The target was a PAS domain-containing protein from Planctomycetota.

Target sequence: MNNKNISSAKDESKTSPDVQDVKGWYEYEPSYDGVIIHINSAGARLFGFASPDDVIGKKINELYAHPFDHEKTLSMLFRDGQVNGFYTLMKTKSGKLFFIRQSSTLVTEGLYKCPLKVKNEFESIQASLSL

Starting minibinder sequence: MKELIEKLMERRELAKSAEFSFASFEPEDRKEAEELFQFFAVLVEEGDEEKLAARLKEFTPEQRAQIEEIIDKFDELMEKYLEELGQ

This is the structural model for those sequences.
Amino acid sequence: MNNKNISSAKDESKTSPDVQDVKGWYEYEPSYDGVIIHINSAGARLFGFASPDDVIGKKINELYAHPFDHEKTLSMLFRDGQVNGFYTLMKTKSGKLFFIRQSSTLVTEGLYKCPLKVKNEFESIQASLSL
Amino acid sequence: MKELIEKLMERRELAKSAEFSFASFEPEDRKEAEELFQFFAVLVEEGDEEKLAARLKEFTPEQRAQIEEIIDKFDELMEKYLEELGQ
């Protein structure tokens, strides 16, 4: 009774009926031909893939509606180290368009800050765009 | 293609109009309106017609049809908004 009530309340607060799961994250190599290193299950589903395994190893520019948008994002990352709340047009596995609000950080290593990877968190903007 | 470009350019410019106000929408409609206007801002970056034309040429016919549906959805929302203001 006691533990069940507490657990149930906490579970419901995390999955409120008014909130859709529109958030995901992925990591990729910081280059124009870079590949996706990691993606969570929610991220893979939002891009129309069955699992993270279907996405890992694909080129990151394949997720963008146009490859130039990846180049633009990467330029901003190399210039500023991060992008925050940046709207970008993406496409699913089937080619269906949708856009995201993304926040990325360029991860570097060593004294000379050599680029290692990009960590990206995003939210799909689905409500009025019915992608 | 020329008509689609004109439609997209027009909707982007509408979103920048000083007469337009998101505050006139119900709160949940405001988020939807802002998201639709962001779609046009992202697609028609800086109002650059040549860049837009290049982007549209690289889309498939299905993707361009999807963009037309988004325009229709935006127009339905704006028609409702303008109708309420006209009263």
């Amino acid at each position: 009774m006691n533990n069940k009530n507490i657990s149930s309340a906490k579970d419901e607060s995390k999955t409120s009926p008014d909130v859709q799961d529109v958030k995901g994250w992925y990591e990729y190599e910081p280059s124009y031909d870079g590949v996706i290193i990691h993606i969570n299950s929610a991220g893979a589903r939002l891009f129309g893939f069955a699992s993270p395994d279907d996405v890992i190893g694909k080129k990151i520019n394949e997720l963008y509606a146009h490859p130039f948008d990846h180049e633009k994002t990467l330029s901003m990352l190399f210039r500023d180290g991060q992008v925050n709340g940046f709207y970008t047009l993406m496409k699913t596995k089937s080619g269906k368009l949708f856009f995201i609000r993304q926040s990325s950080t360029l991860v570097t290593e060593g004294l000379y800050k050599c680029p290692l990877k990009v960590k990206n968190e995003f939210e799909s903007i689905q409500a009025s765009l019915s992608l | 293609m020329k008509e689609l470009i004109e439609k997209l350019m027009e909707r982007r410019e509408l979103a920048k109009s000083a007469e337009f106000s998101f505050a006139s929408f119900e709160p949940e409609d405001r988020k939807e309106a802002e998201e639709l206007f962001q779609f046009f801002a992202v697609l028609v970056e800086e109002g650059d017609e040549e860049k837009l034309a290049a982007r549209l040429k690289e889309f498939t016919p299905e993707q361009r049809a999807q963009i037309e549906e988004i325009i229709d959805k935006f127009d339905e929302l704006m028609e409702k908004y303008l109708e309420e203001l006209g009263q």

All structures and effects on binding were computed with a model, not measured.

The first candidate carried I67→A in the binder's helix 4, where the isoleucine lay against target L97. It was predicted to bind more weakly, and the starting sequence remained the working design. The variant could not be placed reliably on the target. Alanine was probably too short to maintain the hydrophobic contact with the leucine.

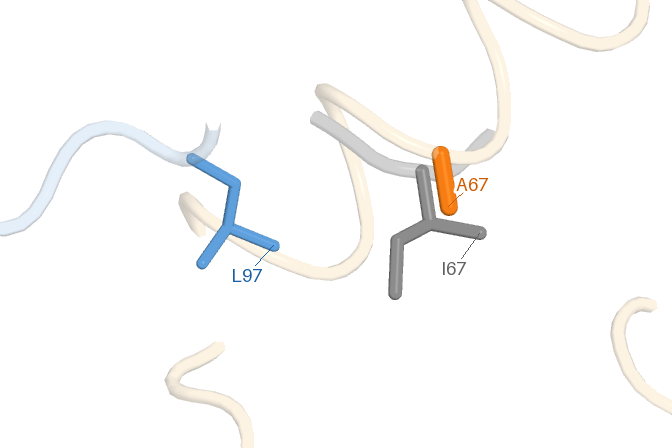
I67→A beside target L97, with the old side chain in gray, the new one in orange and the target residue in blue. Here and below, any dashes link polar atoms that lie close in one sampled model; the text follows the consensus of the predictions, so the two can differ.

R55→N replaced a helix 3 arginine that formed a salt bridge with target D69. Predicted binding weakened, so the arginine stayed. No dependable pose emerged, but a short, neutral asparagine would have lacked both the reach and the charge for that pairing.

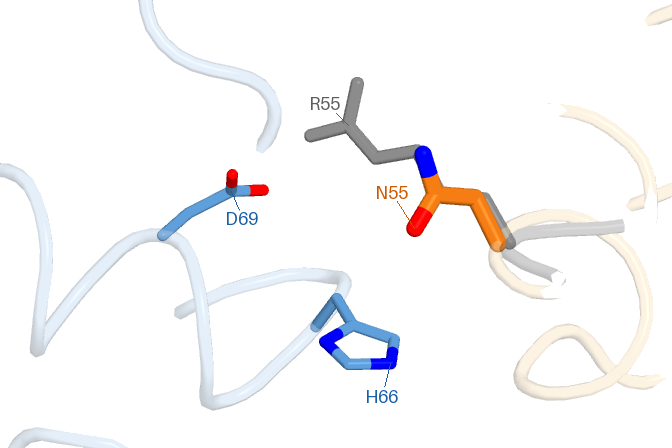
R55→N near target H66 and D69, with the variant superposed on the earlier pose.

Next came E35→A + E58→S. In helix 2, E35 rested on target I125 and hydrogen-bonded to S128, while E58 in helix 3 lay against target H66 and hydrogen-bonded to it. This candidate was predicted to bind more tightly and became the working design. Both smaller side chains only grazed the target, and binder K73 lost its hydrogen bond to target S130. Perhaps the glutamates had cost more to desolvate than their contacts repaid, though neither substitution could be credited separately.

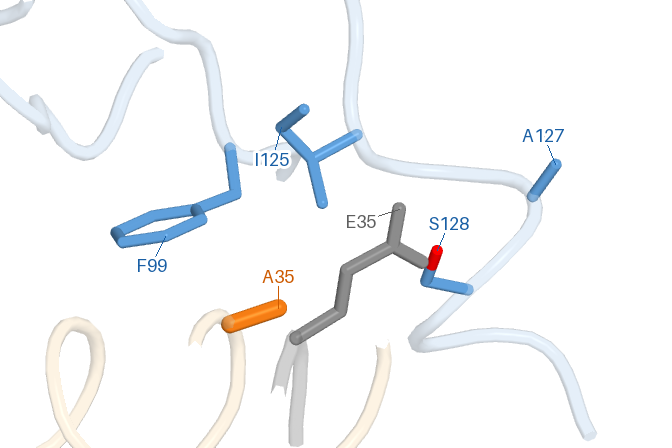
E35→A among target F99, I125, A127 and S128.

F59→V altered the loop between binder helices 3 and 4, where the phenylalanine leaned on target A65. The model predicted weaker binding, and the substitution was dropped. With the variant's placement uncertain, the cause was unclear; a β-branched side chain may have suited this loop poorly.

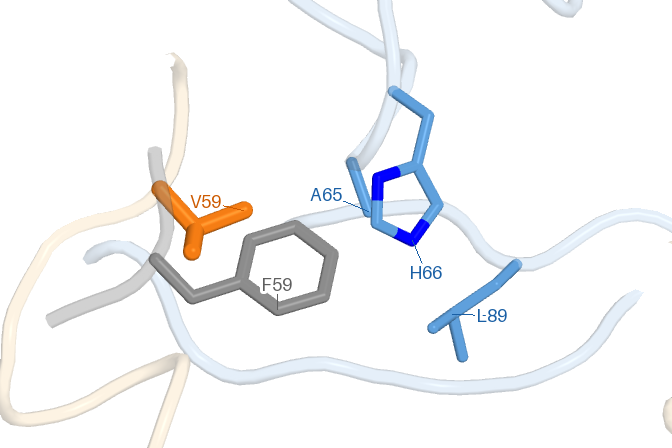
F59→V near target A65, H66 and L89.

E49→K reversed a charge in helix 3, at a position with no persistent target contact. Predicted binding was essentially unchanged, and the working design kept E49. The lysine found no regular partner either, which probably explained the indifference.

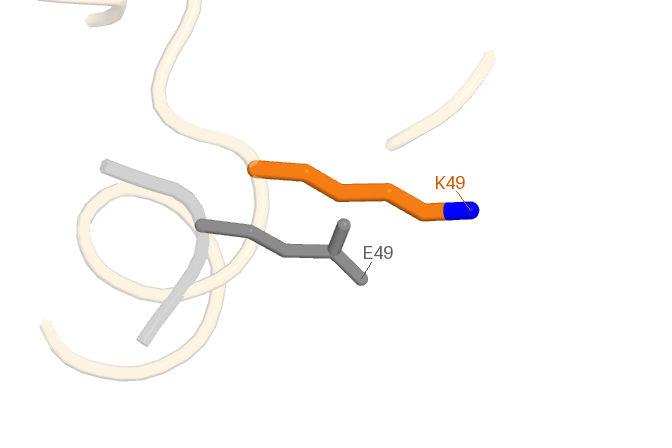
E49→K, with no target residue close enough to draw.

With F59→S, the loop phenylalanine next to target A65 gave way to a small polar residue. The candidate was predicted to bind about as tightly as the working design and was not retained. Serine made no lasting contact, and the binder adopted a different pose. Since serine is smaller than valine, lost bulk alone could not readily explain the valine result.

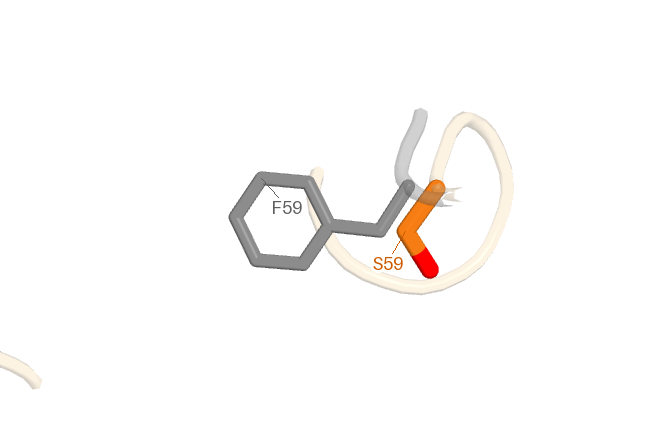
F59→S, with the old binder superposed on the new pose and no target residue near enough to show.

F59→Y added a hydroxyl to the same ring that met target A65. This variant was predicted to bind far more tightly, and it took over as the working design. Tyrosine simply kept the A65 contact, so the contacts did not explain the gain. An aromatic ring with a polar tip may have suited the loop's surroundings better than the other three side chains.

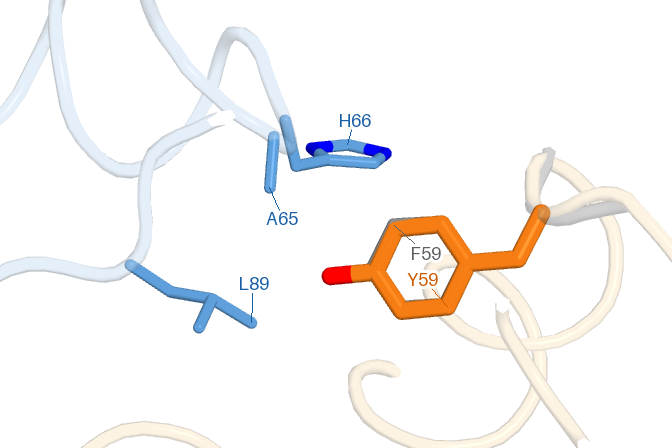
F59→Y alongside target A65, H66 and L89.

In helix 4, E62→K changed a glutamate that had no consistent partner on the target. The prediction was for weaker binding, and E62 was kept. The lysine also stayed clear of the target, leaving no direct explanation. Longer-range repulsion was one possibility, since this helix ran past target K96.

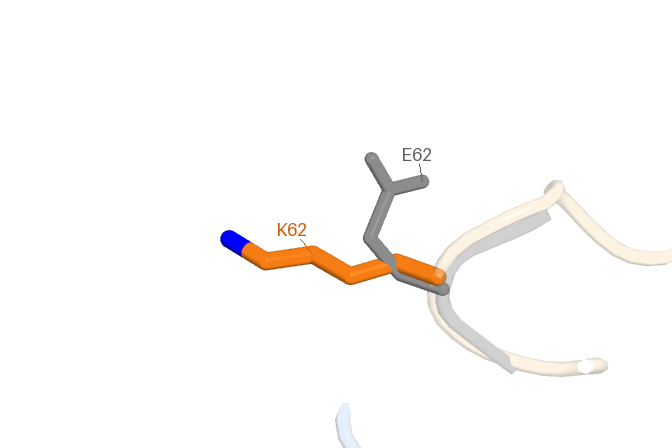
E62→K, with no target residue within drawing distance.

Q63→I replaced the neighbouring glutamine, which hydrogen-bonded to the backbone of target G95 and touched L97. The candidate was predicted to bind far more weakly and was discarded. Its position on the target was poorly defined. Isoleucine could offer hydrophobic surface to L97 but no side-chain hydrogen bond, suggesting that the amide helped fix helix 4 in place.

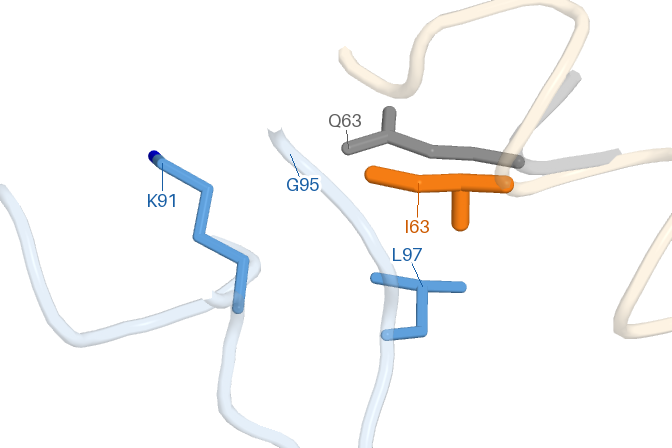
Q63→I near target K91, G95 and L97, with the variant overlaid on the earlier pose.

V42→L + Q66→L involved two helices. Binder V42 sat against target Y87 and F99, while Q66 lay along target K96 and L97 and hydrogen-bonded to the L97 backbone. Together the substitutions gave much weaker predicted binding, and neither went forward. There was no trustworthy pose to inspect. Crowding at the aromatic rings, loss of the backbone bond, or both could have been responsible.

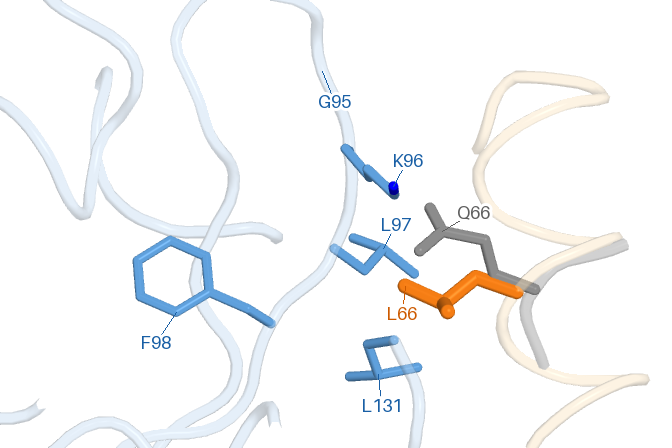
Q66→L by target G95, K96, L97, F98 and L131, with the variant placed on the earlier pose.

L43→K put a charge into helix 2, where the leucine only brushed target L89. It was predicted to bind more weakly, leaving the working design as it was. The lysine formed a salt bridge with target D69, and the binder shifted. Binder A35 gained contacts with target Y87 and F99, and L36 reached F99, while binder V42 lost both rings and Q38 lost F99. The new ion pair apparently did not compensate for the rearrangement or the loss of the hydrophobic leucine.

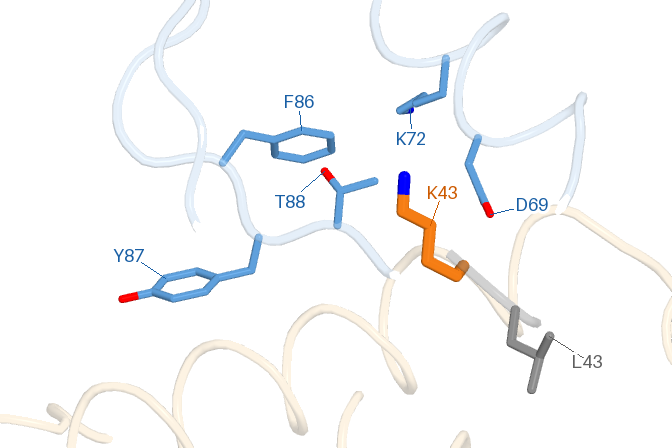
L43→K with target D69, K72, F86, Y87 and T88, the old binder superposed on the new pose.

Earlier in helix 2, E32→S shortened a glutamate that made only glancing contact with target S128. Predicted binding became much tighter, and the substitution joined the working design. The serine settled against target L129, binder K31 gained a salt bridge with target E123, and binder A35 met target Y87 and F99. Binder V42 again left those rings, and Q38 left F99. A similar exchange had accompanied L43→K, so the likelier benefits were the close fit of a small neutral residue and the added K31 pairing.

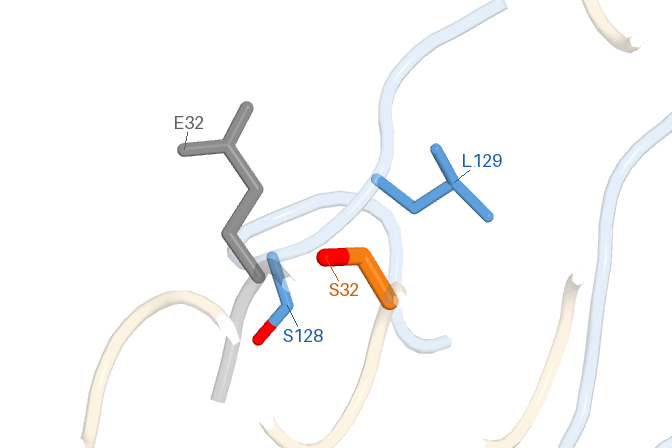
E32→S next to target S128 and L129.

F39→W enlarged a helix 2 aromatic that contacted target L89 and F99. It made little difference to predicted binding, so F39 remained. Tryptophan kept both partners, and binder S32 gained a hydrogen bond to the backbone of target S128. However, binder A35, E69 and K73 lost contacts with target F99, L131 and S130, respectively. The site seemed to accommodate the larger ring without net benefit.

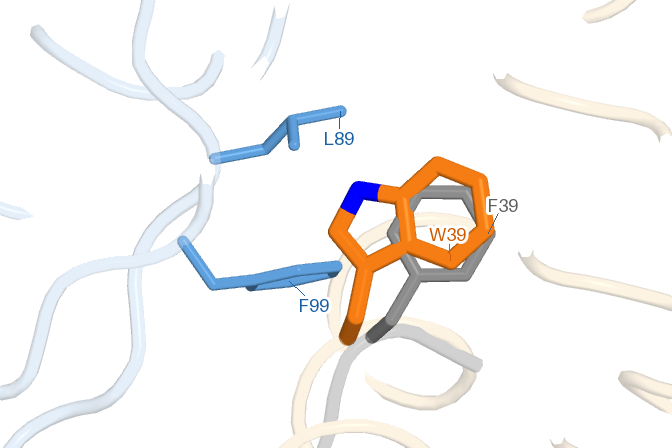
F39→W against target L89 and F99.

R55→G removed the side chain that now lay across target H66 as well as pairing with D69. This candidate was predicted to bind far more weakly and was set aside. Glycine held no stable contact. Binder Y59 gained hydrogen bonds to target H66 and the A65 backbone, while binder K73 let go of target L129 and S130. As with asparagine, the missing salt bridge was a likely cause, and glycine may also have loosened helix 3.

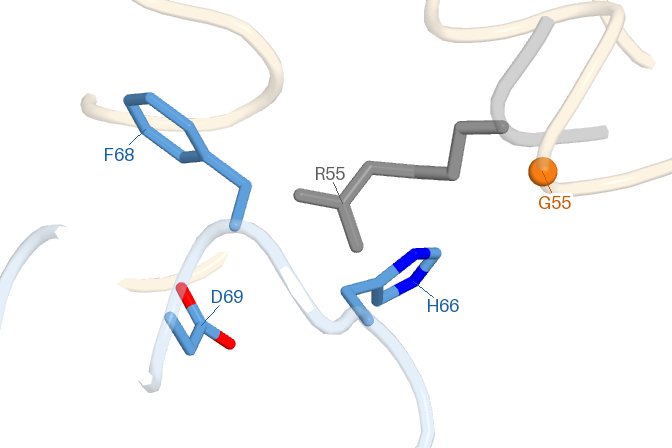
R55→G near target H66, F68 and D69.

F39→I + E69→K changed both the ring resting on target L89 and F99 and a helix 4 glutamate touching target L131. Much weaker binding was predicted, and the working design stood. Isoleucine kept target F99 but traded L89 for I125, while the lysine scarcely reached L131. Although some contacts formed elsewhere, binder K31 lost its salt bridge to target E123, S32 its contact with target L129, and E34 its hydrogen bond to target Y87. Helix 2 seemed less well seated, but the two substitutions' effects could not be separated.

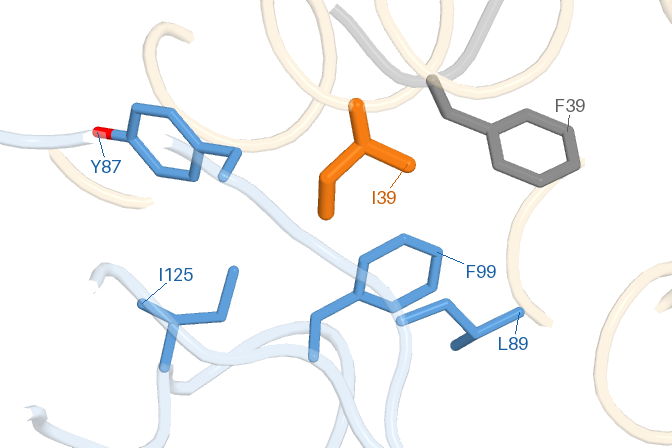
F39→I among target Y87, L89, F99 and I125.

K73→L replaced a helix 4 lysine that ran along target L129 and L131 and hydrogen-bonded to the S130 backbone. Predicted binding stayed about level, and the lysine was retained. In a shifted pose, the leucine contacted target A127, S128 and L129, and binder D29 picked up target L129 and S130. Binder S32 and L36 lost target L129, and E69 lost target L131. One way of holding the target's tail had apparently replaced a comparable one.

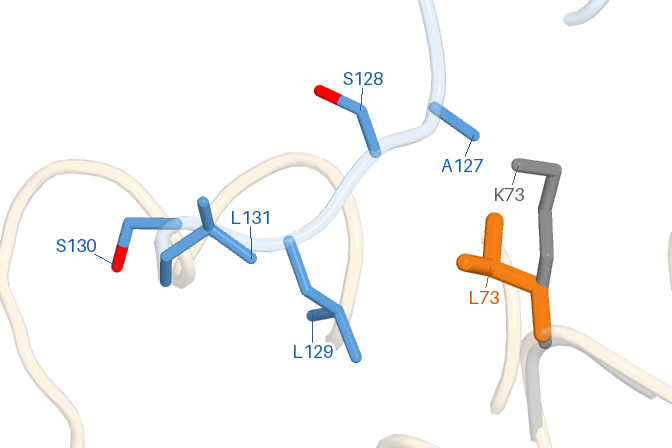
K73→L along target A127, S128, L129, S130 and L131.

Q66→V exchanged the glutamine that contacted target K96 and L97 and bonded to the latter's backbone. The candidate was predicted to bind more weakly and was not adopted. Valine still touched L97, but without the hydrogen bond or the K96 contact. Elsewhere binder K51 reached target F68, while helix 2 lost contacts, including the salt bridge from E45 to target K72. The result suggested a need for glutamine's length and amide, consistent with the earlier candidate containing Q66→L.

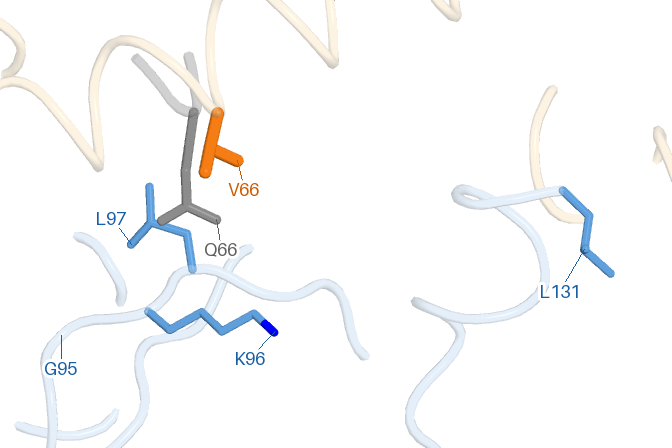
Q66→V beside target G95, K96, L97 and L131.

The best design overall carried E32→S + E35→A + E58→S + F59→Y and was predicted to bind far more tightly than the start, with a confidently modelled interface.

Final sequence: MKELIEKLMERRELAKSAEFSFASFEPEDRKSAEALFQFFAVLVEEGDEEKLAARLKSYTPEQRAQIEEIIDKFDELMEKYLEELGQ

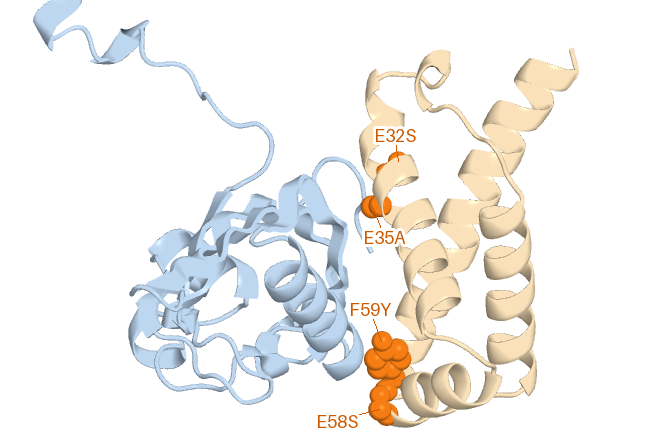
The final complex, with the target in pale blue, the binder in pale orange and side chains that differ from the start as orange spheres.

The predictions favored a binder that covered the target's hydrophobic strand residues Y87, L89, L97 and F99 and secured that patch with polar bonds. Binder A35, F39, I67 and I70 supplied nonpolar surface, with either phenylalanine or tryptophan tolerated at 39 and isoleucine preferred to alanine at 67. The clearest polar requirements were glutamines at binder 63 and 66, bonding to the backbone of target G95 and L97, and arginine at 55, pairing with target D69. Tyrosine was preferred at binder 59, although it held no steady target contact in the final model.

Small neutral residues were favored over glutamate at binder 32 and, tested together, at 35 and 58, whereas positions 49 and 73 tolerated the substitutions tried. The predictions argued against replacing either glutamine with an aliphatic residue, shortening R55, putting valine at 59, introducing lysine at 43 or 62, or combining isoleucine at 39 with lysine at 69.